# Designing an antibody Fv against a PIN domain protein

The target is a PIN domain protein from unclassified Picosynechococcus.

Target sequence: MSQNLFVDTNIFLYRVLKNIKDDPEDFARKKKIATKVTEFENIFISTQVVNEVSANLIKKANFKEVDIRRFTDSLYKHYQIIQIDYDVFLEASHLREKYYFSYWDSLIIASALKVNVELLYSEDMHHGLVVDNQLTIINPFEPSSKL

Starting Fv, with its heavy (H:) and light (L:) chains each numbered sequentially: VH: EVQLVQSGAEVKKPGASVKVSCKASGYTIGEYFHYWVRQAPGQGLEWIGEILAYLNILNFNEKFKSRATLTVDTSTSTAYLELSSLRSEDTAVYYCARSDGPPYWGQGTLVTVSS VL: DIQMTQSPSSLSASVGDRVTITCKASQNVSDEVAWFQQKPGKAPKGLIYSADNLASGVPSRFSGSGSGTDFTLTISSLQPEDFATYYCQQDYSSTWTFGQGTKVEIK

Predicted starting complex, target first:
Amino acid sequence: MSQNLFVDTNIFLYRVLKNIKDDPEDFARKKKIATKVTEFENIFISTQVVNEVSANLIKKANFKEVDIRRFTDSLYKHYQIIQIDYDVFLEASHLREKYYFSYWDSLIIASALKVNVELLYSEDMHHGLVVDNQLTIINPFEPSSKL
Amino acid sequence: EVQLVQSGAEVKKPGASVKVSCKASGYTIGEYFHYWVRQAPGQGLEWIGEILAYLNILNFNEKFKSRATLTVDTSTSTAYLELSSLRSEDTAVYYCARSDGPPYWGQGTLVTVSS
Amino acid sequence: DIQMTQSPSSLSASVGDRVTITCKASQNVSDEVAWFQQKPGKAPKGLIYSADNLASGVPSRFSGSGSGTDFTLTISSLQPEDFATYYCQQDYSSTWTFGQGTKVEIK
Repeated sequence: MSQNLFVDTNIFLYRVLKNIKDDPEDFARKKKIATKVTEFENIFISTQVVNEVSANLIKKANFKEVDIRRFTDSLYKHYQIIQIDYDVFLEASHLREKYYFSYWDSLIIASALKVNVELLYSEDMHHGLVVDNQLTIINPFEPSSKL
Repeated sequence: EVQLVQSGAEVKKPGASVKVSCKASGYTIGEYFHYWVRQAPGQGLEWIGEILAYLNILNFNEKFKSRATLTVDTSTSTAYLELSSLRSEDTAVYYCARSDGPPYWGQGTLVTVSS
Repeated sequence: DIQMTQSPSSLSASVGDRVTITCKASQNVSDEVAWFQQKPGKAPKGLIYSADNLASGVPSRFSGSGSGTDFTLTISSLQPEDFATYYCQQDYSSTWTFGQGTKVEIK
């Protein structure tokens, strides 16, 4: 029910962007899931997520800067925003060495580990992977995928 | 080939509970939101609540929140609505539906509450 | 909660007519609107999802449009089997709401 949850960029993108994909039924399903899971209490995101969503809104949704400022204010009001700092950069480097994550994924994972969250929702990472016996990565859109 | 098949009509007395089943076929029940709606005689549609079993997400219309229970049994591919403390105004046809893309509806279950 | 208001509440039309039903949301619901058809004694049947996507098996004379707060269901050439009540519904918020319905009667 109420659980500390770290959320990756593409979850927010399903919520905020219009469908431009060939499979409108699958997009509609994912958008609804994304909308509901981003309305949980105790959600954490990194400043990297803020950057990536904002960039996509400008590029793909024609957001003006006043809209971006309003969106940013809304994110900081509703979510716990984790700034990527020195400790996150170092932990992300160790994670890339140990797990072979991409550069950007490692920053998200390190941020989640920093705040002791046990769940990370992401479509693009390895569903079911447990990082450092602490953080489980879940793809919220693929419930039939098993570890 | 998506199908939602509901349990048969029920007659209940005030104060009782009713449990309506909705068996899904043609898809994995846990991947989709399922919602419950009722329609009193001569009235429009009224949303009761929704469930996504995979992530254990439950949302209710505040009117029903204290009396309604939504569950899904993934092993039998069946969604359930249980409504307790029934009153005569709960007389309605109860529908299950799958959301998230094309809406698929069950055939409806008439629940009659009378003394 | 988000209110969904349909217009008109009823209408009469002849076979072959173009019929337009509108639905207004009390706040922005993006494209998260579905349209249903219901005949007396029958379960609702989905017609349109995500504002403008035609459900499988639904005749092409049905179409949907709109975004934000204003949505439209159109029947381009009314047929005898289209006598029914039509509902819009939003699923944008955590609380789902339906329009009050529009009854379409054949002259």

Every structure and binding outcome here is a computed prediction, not a measurement.

## CDR-H3 and CDR-L1

True or false: relative to the starting design, H:Pro102Gln is predicted to favor binding to the target?

Result: False; it is predicted to disfavor binding. H:Pro102, in CDR-H3, rests against target Glu25, which glutamine only grazes. H:Leu52 also loses its packing against target Ile33, and H:Asp100 against target Lys32. Proline's rigid ring may hold the loop in a shape that supports these contacts. The starting design remains the incumbent, the best so far.

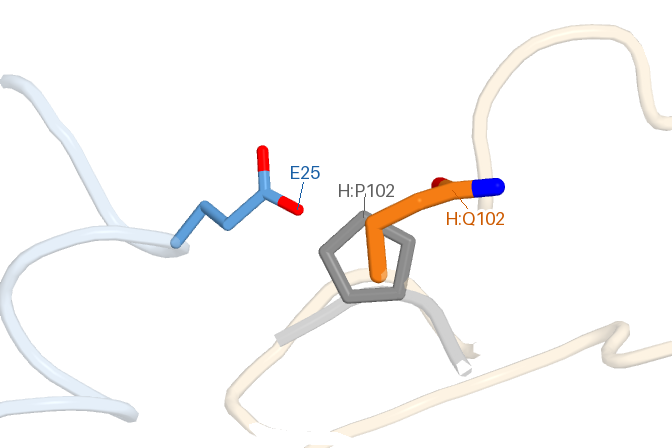
H:Pro102Gln beside target Glu25, with the old side chain in gray, the new one in orange and the target in blue. Throughout, dashed lines are the polar contacts of just the one model drawn; the text follows the consensus of the predictions, so the two can differ.

Is the L:Glu32Met mutant predicted to be an improvement on the incumbent?

Result: Yes, an improvement. In CDR-L1, the glutamate packs against target Lys31 and forms a salt bridge with it. Methionine gives up the bridge but lies against target Lys31, Lys32 and Thr35. Lysine has a long hydrocarbon stem beneath its charge, and a flexible nonpolar side chain probably suits those stems. The mutation is carried forward.

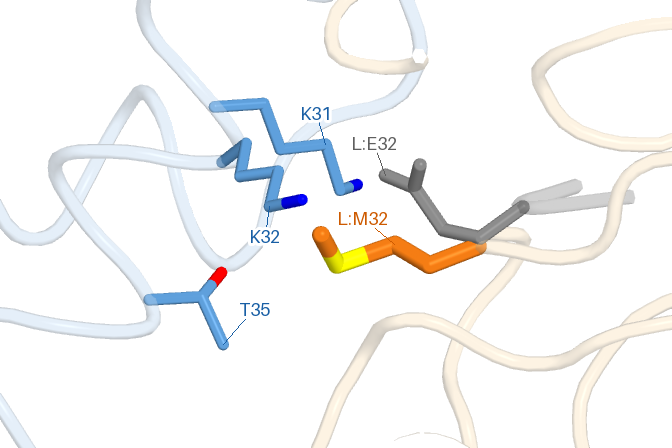
L:Glu32Met with target Lys31, Lys32 and Thr35.

## CDR-H2 and CDR-L3

Does H:Tyr54Val make this Fv a weaker predicted binder than the incumbent?

Result: Yes, far weaker in the prediction. H:Tyr54, in CDR-H2, hydrogen-bonds to the backbone of target Asn139 and Glu142 and lies along Pro140, Glu142 and Pro143 in the same loop. Valine merely brushes target Pro143. Its side chain cannot form hydrogen bonds and seems too short to cover this surface.

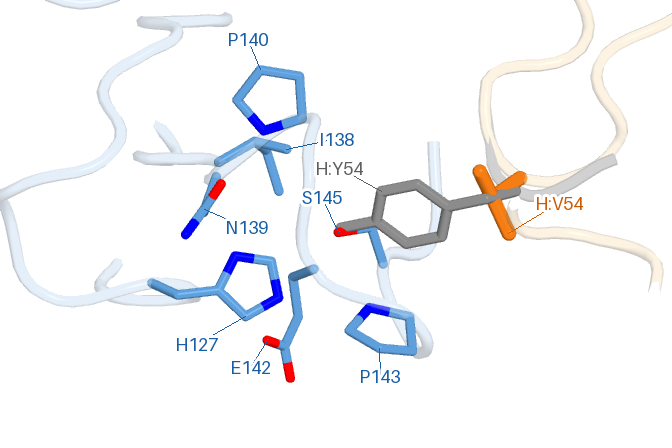
H:Tyr54Val with target residues including Asn139, Pro140, Glu142 and Pro143.

True or false: relative to the incumbent, L:Asp91Leu is expected to favor binding?

Result: False; it is expected to disfavor binding. L:Asp91, in CDR-L3, sits against target Lys32, whereas leucine hardly reaches that residue. A salt bridge appears between L:Asp52 and target Lys21 but does not make up the difference. The likely cost is the removal of a negative charge beside the positive target Lys32.

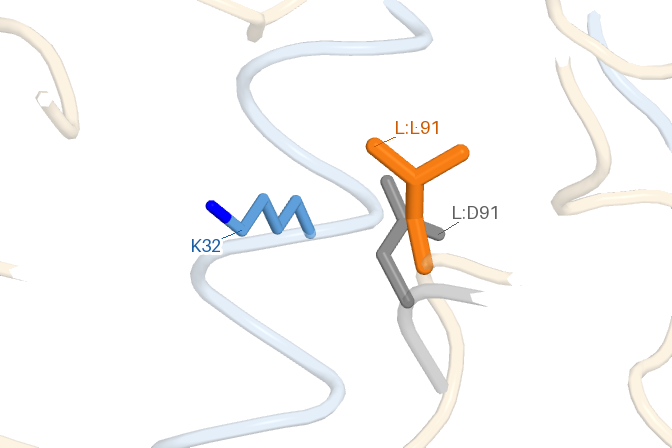
L:Asp91Leu beside target Lys32.

Would the H:Tyr54Ile mutant be predicted to improve on the incumbent?

Result: No, a large step backward. The mutant has no reliably modelled binding position, so there are no new contacts to compare with tyrosine's packing and backbone hydrogen bonds. Like valine, isoleucine is branched near the backbone and lacks a polar group, which suggests that hydrophobicity alone is not enough here.

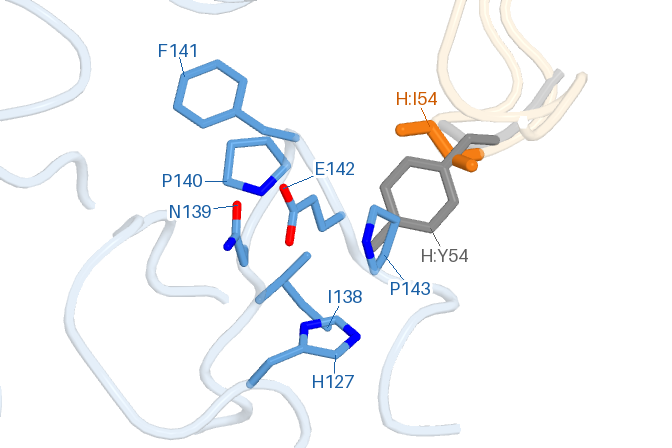
H:Tyr54Ile with target His127 and the stretch from Ile138 to Pro143.

## The target's loops and nearby basic residues

Is L:Asn53Tyr predicted to make the incumbent a weaker binder?

Result: No, a stronger predicted binder. In CDR-L2, asparagine only skims target Pro24. Tyrosine spreads across target Asn19, Ile20, Lys21 and Pro24 and hydrogen-bonds to the backbone of Ile20 and Lys21. Target Asn19 also gains a backbone hydrogen bond with L:Asp31, plus packing and a hydrogen bond with L:Ser50, although H:Asp100 stops packing against target Lys32. The broad ring and its hydroxyl appear to secure a loop that was scarcely engaged. This mutant becomes the incumbent, carrying both L:Met32 and L:Tyr53.

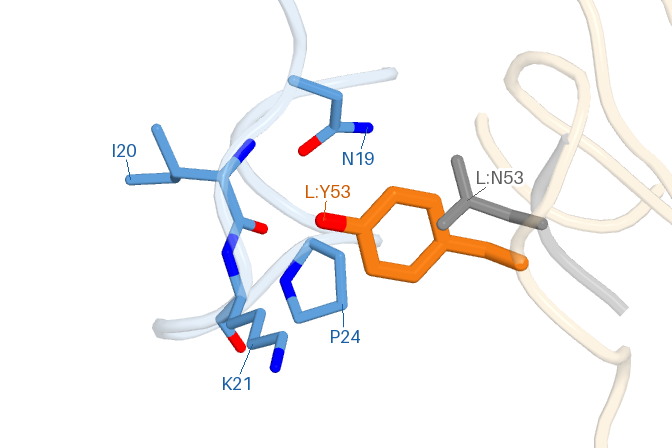
L:Asn53Tyr with target Asn19, Ile20, Lys21 and Pro24.

True or false: compared with the incumbent, H:Asp100Arg would favor predicted binding?

Result: False; it is predicted to disfavor binding greatly. H:Asp100, in CDR-H3, lies against target Arg29. With arginine, the Fv shifts on the target and the new side chain forms a salt bridge with target Asp67, outside the original site. Repulsion from target Arg29 and Lys32 plausibly drives the move, and the new bridge does not compensate.

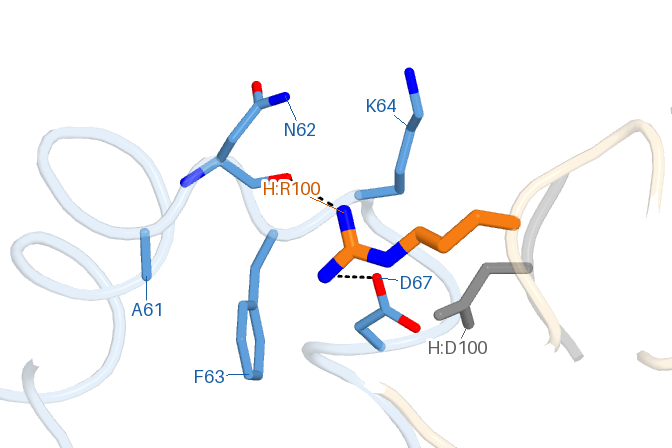
H:Asp100Arg, with the old binder laid onto the new pose, near target Ala61, Asn62, Phe63, Lys64 and Asp67.

With respect to the target, is H:Tyr54Arg a predicted improvement on the incumbent?

Result: No, a step backward. In this incumbent, tyrosine hydrogen-bonds to the backbone of target Asn139 and Glu142 and covers Pro140, Glu142 and Ser144. Arginine bonds to the backbone of target Pro140 and Glu142 and contacts Phe141, Glu142 and Ser144, but brings its positive charge close to target Arg29. Its reach and hydrogen bonding may explain why the setback is smaller than with valine or isoleucine, while repulsion may keep it behind tyrosine.

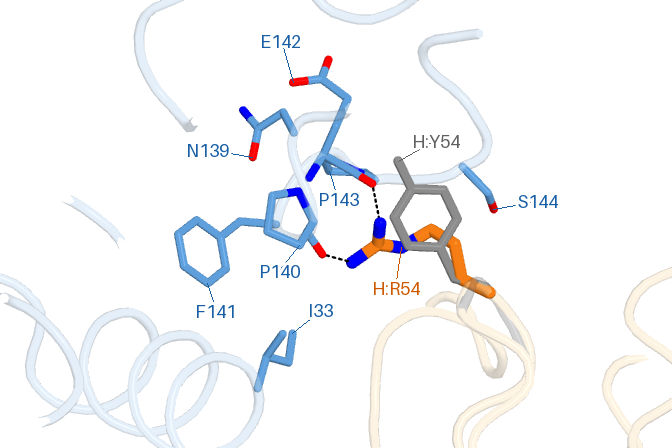
H:Tyr54Arg with target Ile33 and the stretch from Asn139 to Ser144.

Does L:Asp31Tyr weaken the incumbent's modelled binding?

Result: Yes, modelled binding is weaker. L:Asp31, in CDR-L1, touches target Lys18, hydrogen-bonds to the backbone of target Asn19 and forms a salt bridge with target Lys31. Tyrosine keeps only the first of these. L:Ser50 also lets go of target Asn19, and L:Tyr53 loses its bond to the target Ile20 backbone. A new salt bridge from H:Arg98 to target Glu25 and a hydrogen bond from L:Tyr53 to target Asn19 do not offset the losses. The small acid seems to fit this polar network better than a bulky ring.

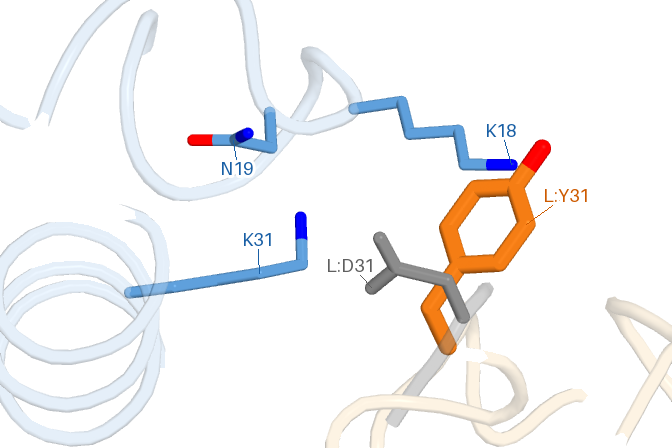
L:Asp31Tyr with target Lys18, Asn19 and Lys31.

## The heavy chain against target Lys32, Ile33 and Pro140

True or false: relative to the incumbent, H:Leu52Phe is predicted to favor binding?

Result: False; predicted binding is about the same. Either side chain at this CDR-H2 position rests on target Ile33. The mutant adds packing between H:Leu55 and target Tyr121 and between H:Asp100 and target Lys32, without a clear benefit. The site appears to accept both hydrophobic shapes, and the incumbent keeps leucine.

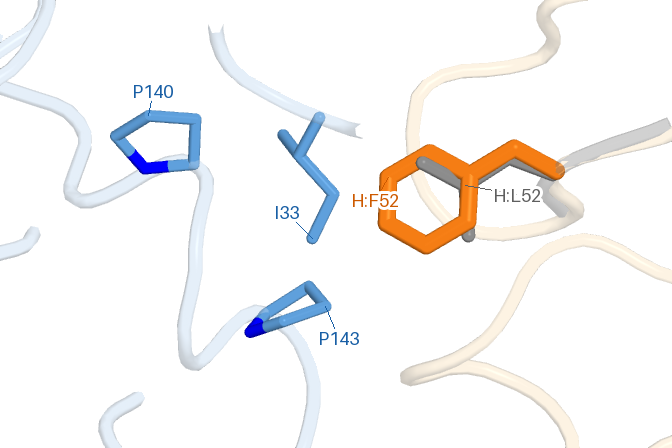
H:Leu52Phe with target Ile33, Pro140 and Pro143.

Is the H:Ser99Gly mutant expected to improve on the incumbent?

Result: No, the two are roughly equal. H:Ser99, in CDR-H3, hydrogen-bonds to target Lys32, while glycine makes no lasting contact with the target. H:Asp100 regains its packing against target Lys32, and H:Tyr54 loses its packing against target Glu142. These changes may cancel, or the serine's bond may contribute little. Serine stays.

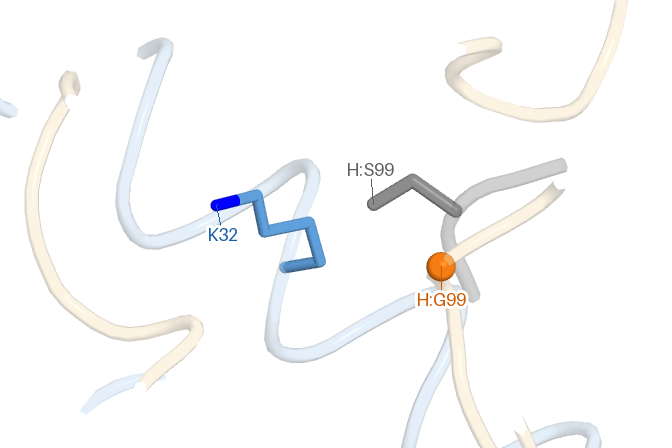
H:Ser99Gly beside target Lys32.

Does H:Leu55Ile make the incumbent a weaker predicted binder?

Result: No, predicted binding is essentially unchanged. Both isomers sit against target Pro140 from CDR-H2, so the position of the branch seems to matter little. H:Asp100 gains a salt bridge with target Lys32, with no evident net effect. Leucine is retained.

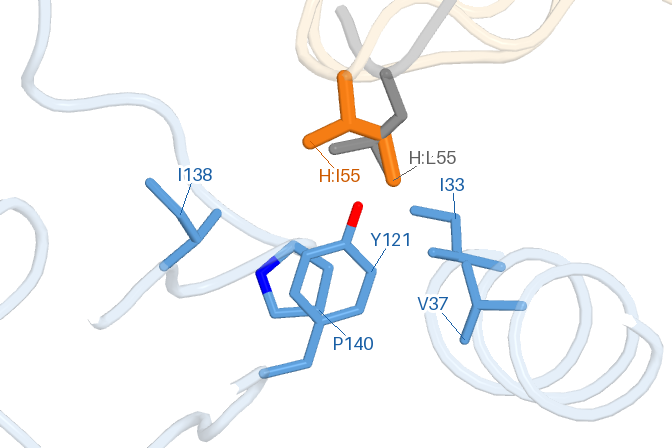
H:Leu55Ile with target Ile33, Val37, Tyr121, Ile138 and Pro140.

## The light chain against target Asn19 and Lys31

True or false: relative to the incumbent, L:Tyr53Ser would be expected to favor binding?

Result: False; it is expected to disfavor binding. Serine gives up tyrosine's packing and backbone hydrogen bonds along target Asn19 to Lys21, leaving a faint touch on target Pro24. L:Asp31 and L:Ser50 lose their hold on target Asn19 too. This mirrors the original asparagine and suggests that a hydroxyl needs the ring's reach and surface to be useful here.

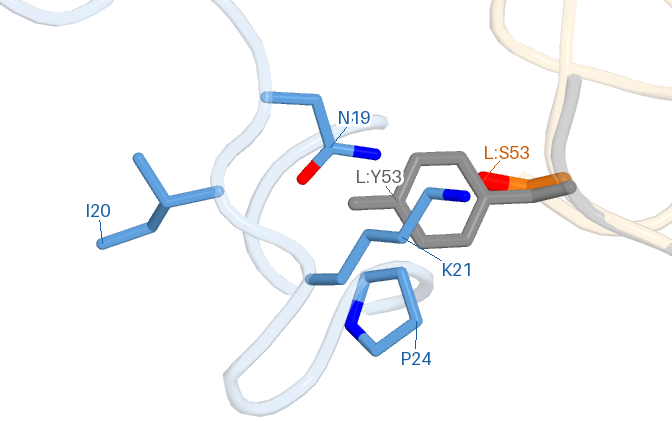
L:Tyr53Ser with target Asn19, Ile20, Lys21 and Pro24.

Is L:Ser30Glu predicted to be an improvement on the incumbent?

Result: No, a step backward. In CDR-L1, serine's hydrogen bond to target Lys31 becomes a salt bridge. However, L:Asp31 loses its bond to the target Asn19 backbone, L:Ser50 its packing against that residue, and L:Tyr53 its bond to the target Ile20 backbone. A longer, acidic side chain next to L:Asp31 may unsettle this network by more than the bridge is worth.

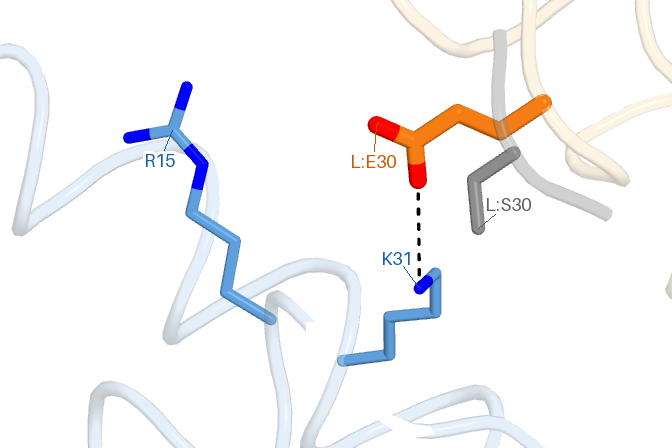
L:Ser30Glu with target Arg15 and Lys31.

## The whole interface

The best design overall carries L:Glu32Met and L:Asn53Tyr. It is predicted to bind far better than the starting Fv, with moderate confidence in the modelled interface.

Final sequence: VH: EVQLVQSGAEVKKPGASVKVSCKASGYTIGEYFHYWVRQAPGQGLEWIGEILAYLNILNFNEKFKSRATLTVDTSTSTAYLELSSLRSEDTAVYYCARSDGPPYWGQGTLVTVSS VL: DIQMTQSPSSLSASVGDRVTITCKASQNVSDMVAWFQQKPGKAPKGLIYSADYLASGVPSRFSGSGSGTDFTLTISSLQPEDFATYYCQQDYSSTWTFGQGTKVEIK

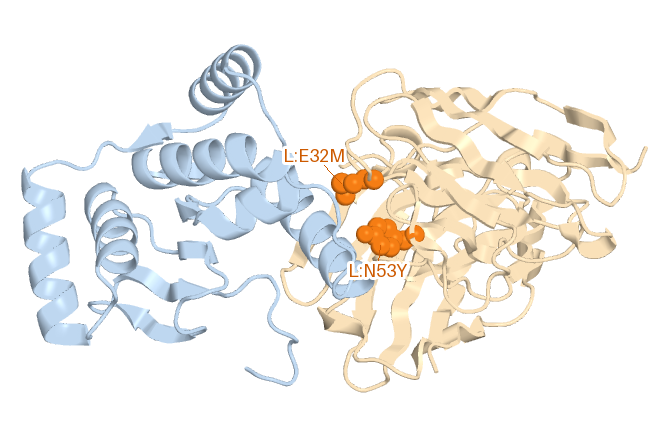
The whole final complex, with the target in pale blue, the binder in pale orange and the changed side chains, L:Met32 and L:Tyr53, as orange spheres.

What does this target want from a binder?

The predictions favor a tyrosine against each of two target loops, combining broad packing with backbone hydrogen bonds: L:Tyr53 at target Asn19 to Lys21, and H:Tyr54 at target Asn139 to Ser144. Along the target's lysine-rich helix, they favor flexible, nonpolar L:Met32 together with the small acids L:Asp31, L:Asp91 and H:Asp100, which face target Lys31, Lys32 and Arg29 respectively. They also prefer L:Ser30 and H:Pro102 to the single alternative tried at each. There is more latitude at H:Leu52 and H:Leu55, which each accept another hydrophobic residue, and at H:Ser99, which accepts glycine.

The predictions argue against smaller side chains in place of either tyrosine, positive charge near target Arg29, and bulky neutral residues in place of L:Asp31 or L:Asp91. They also disfavor gaining a salt bridge at the expense of the contacts around target Asn19.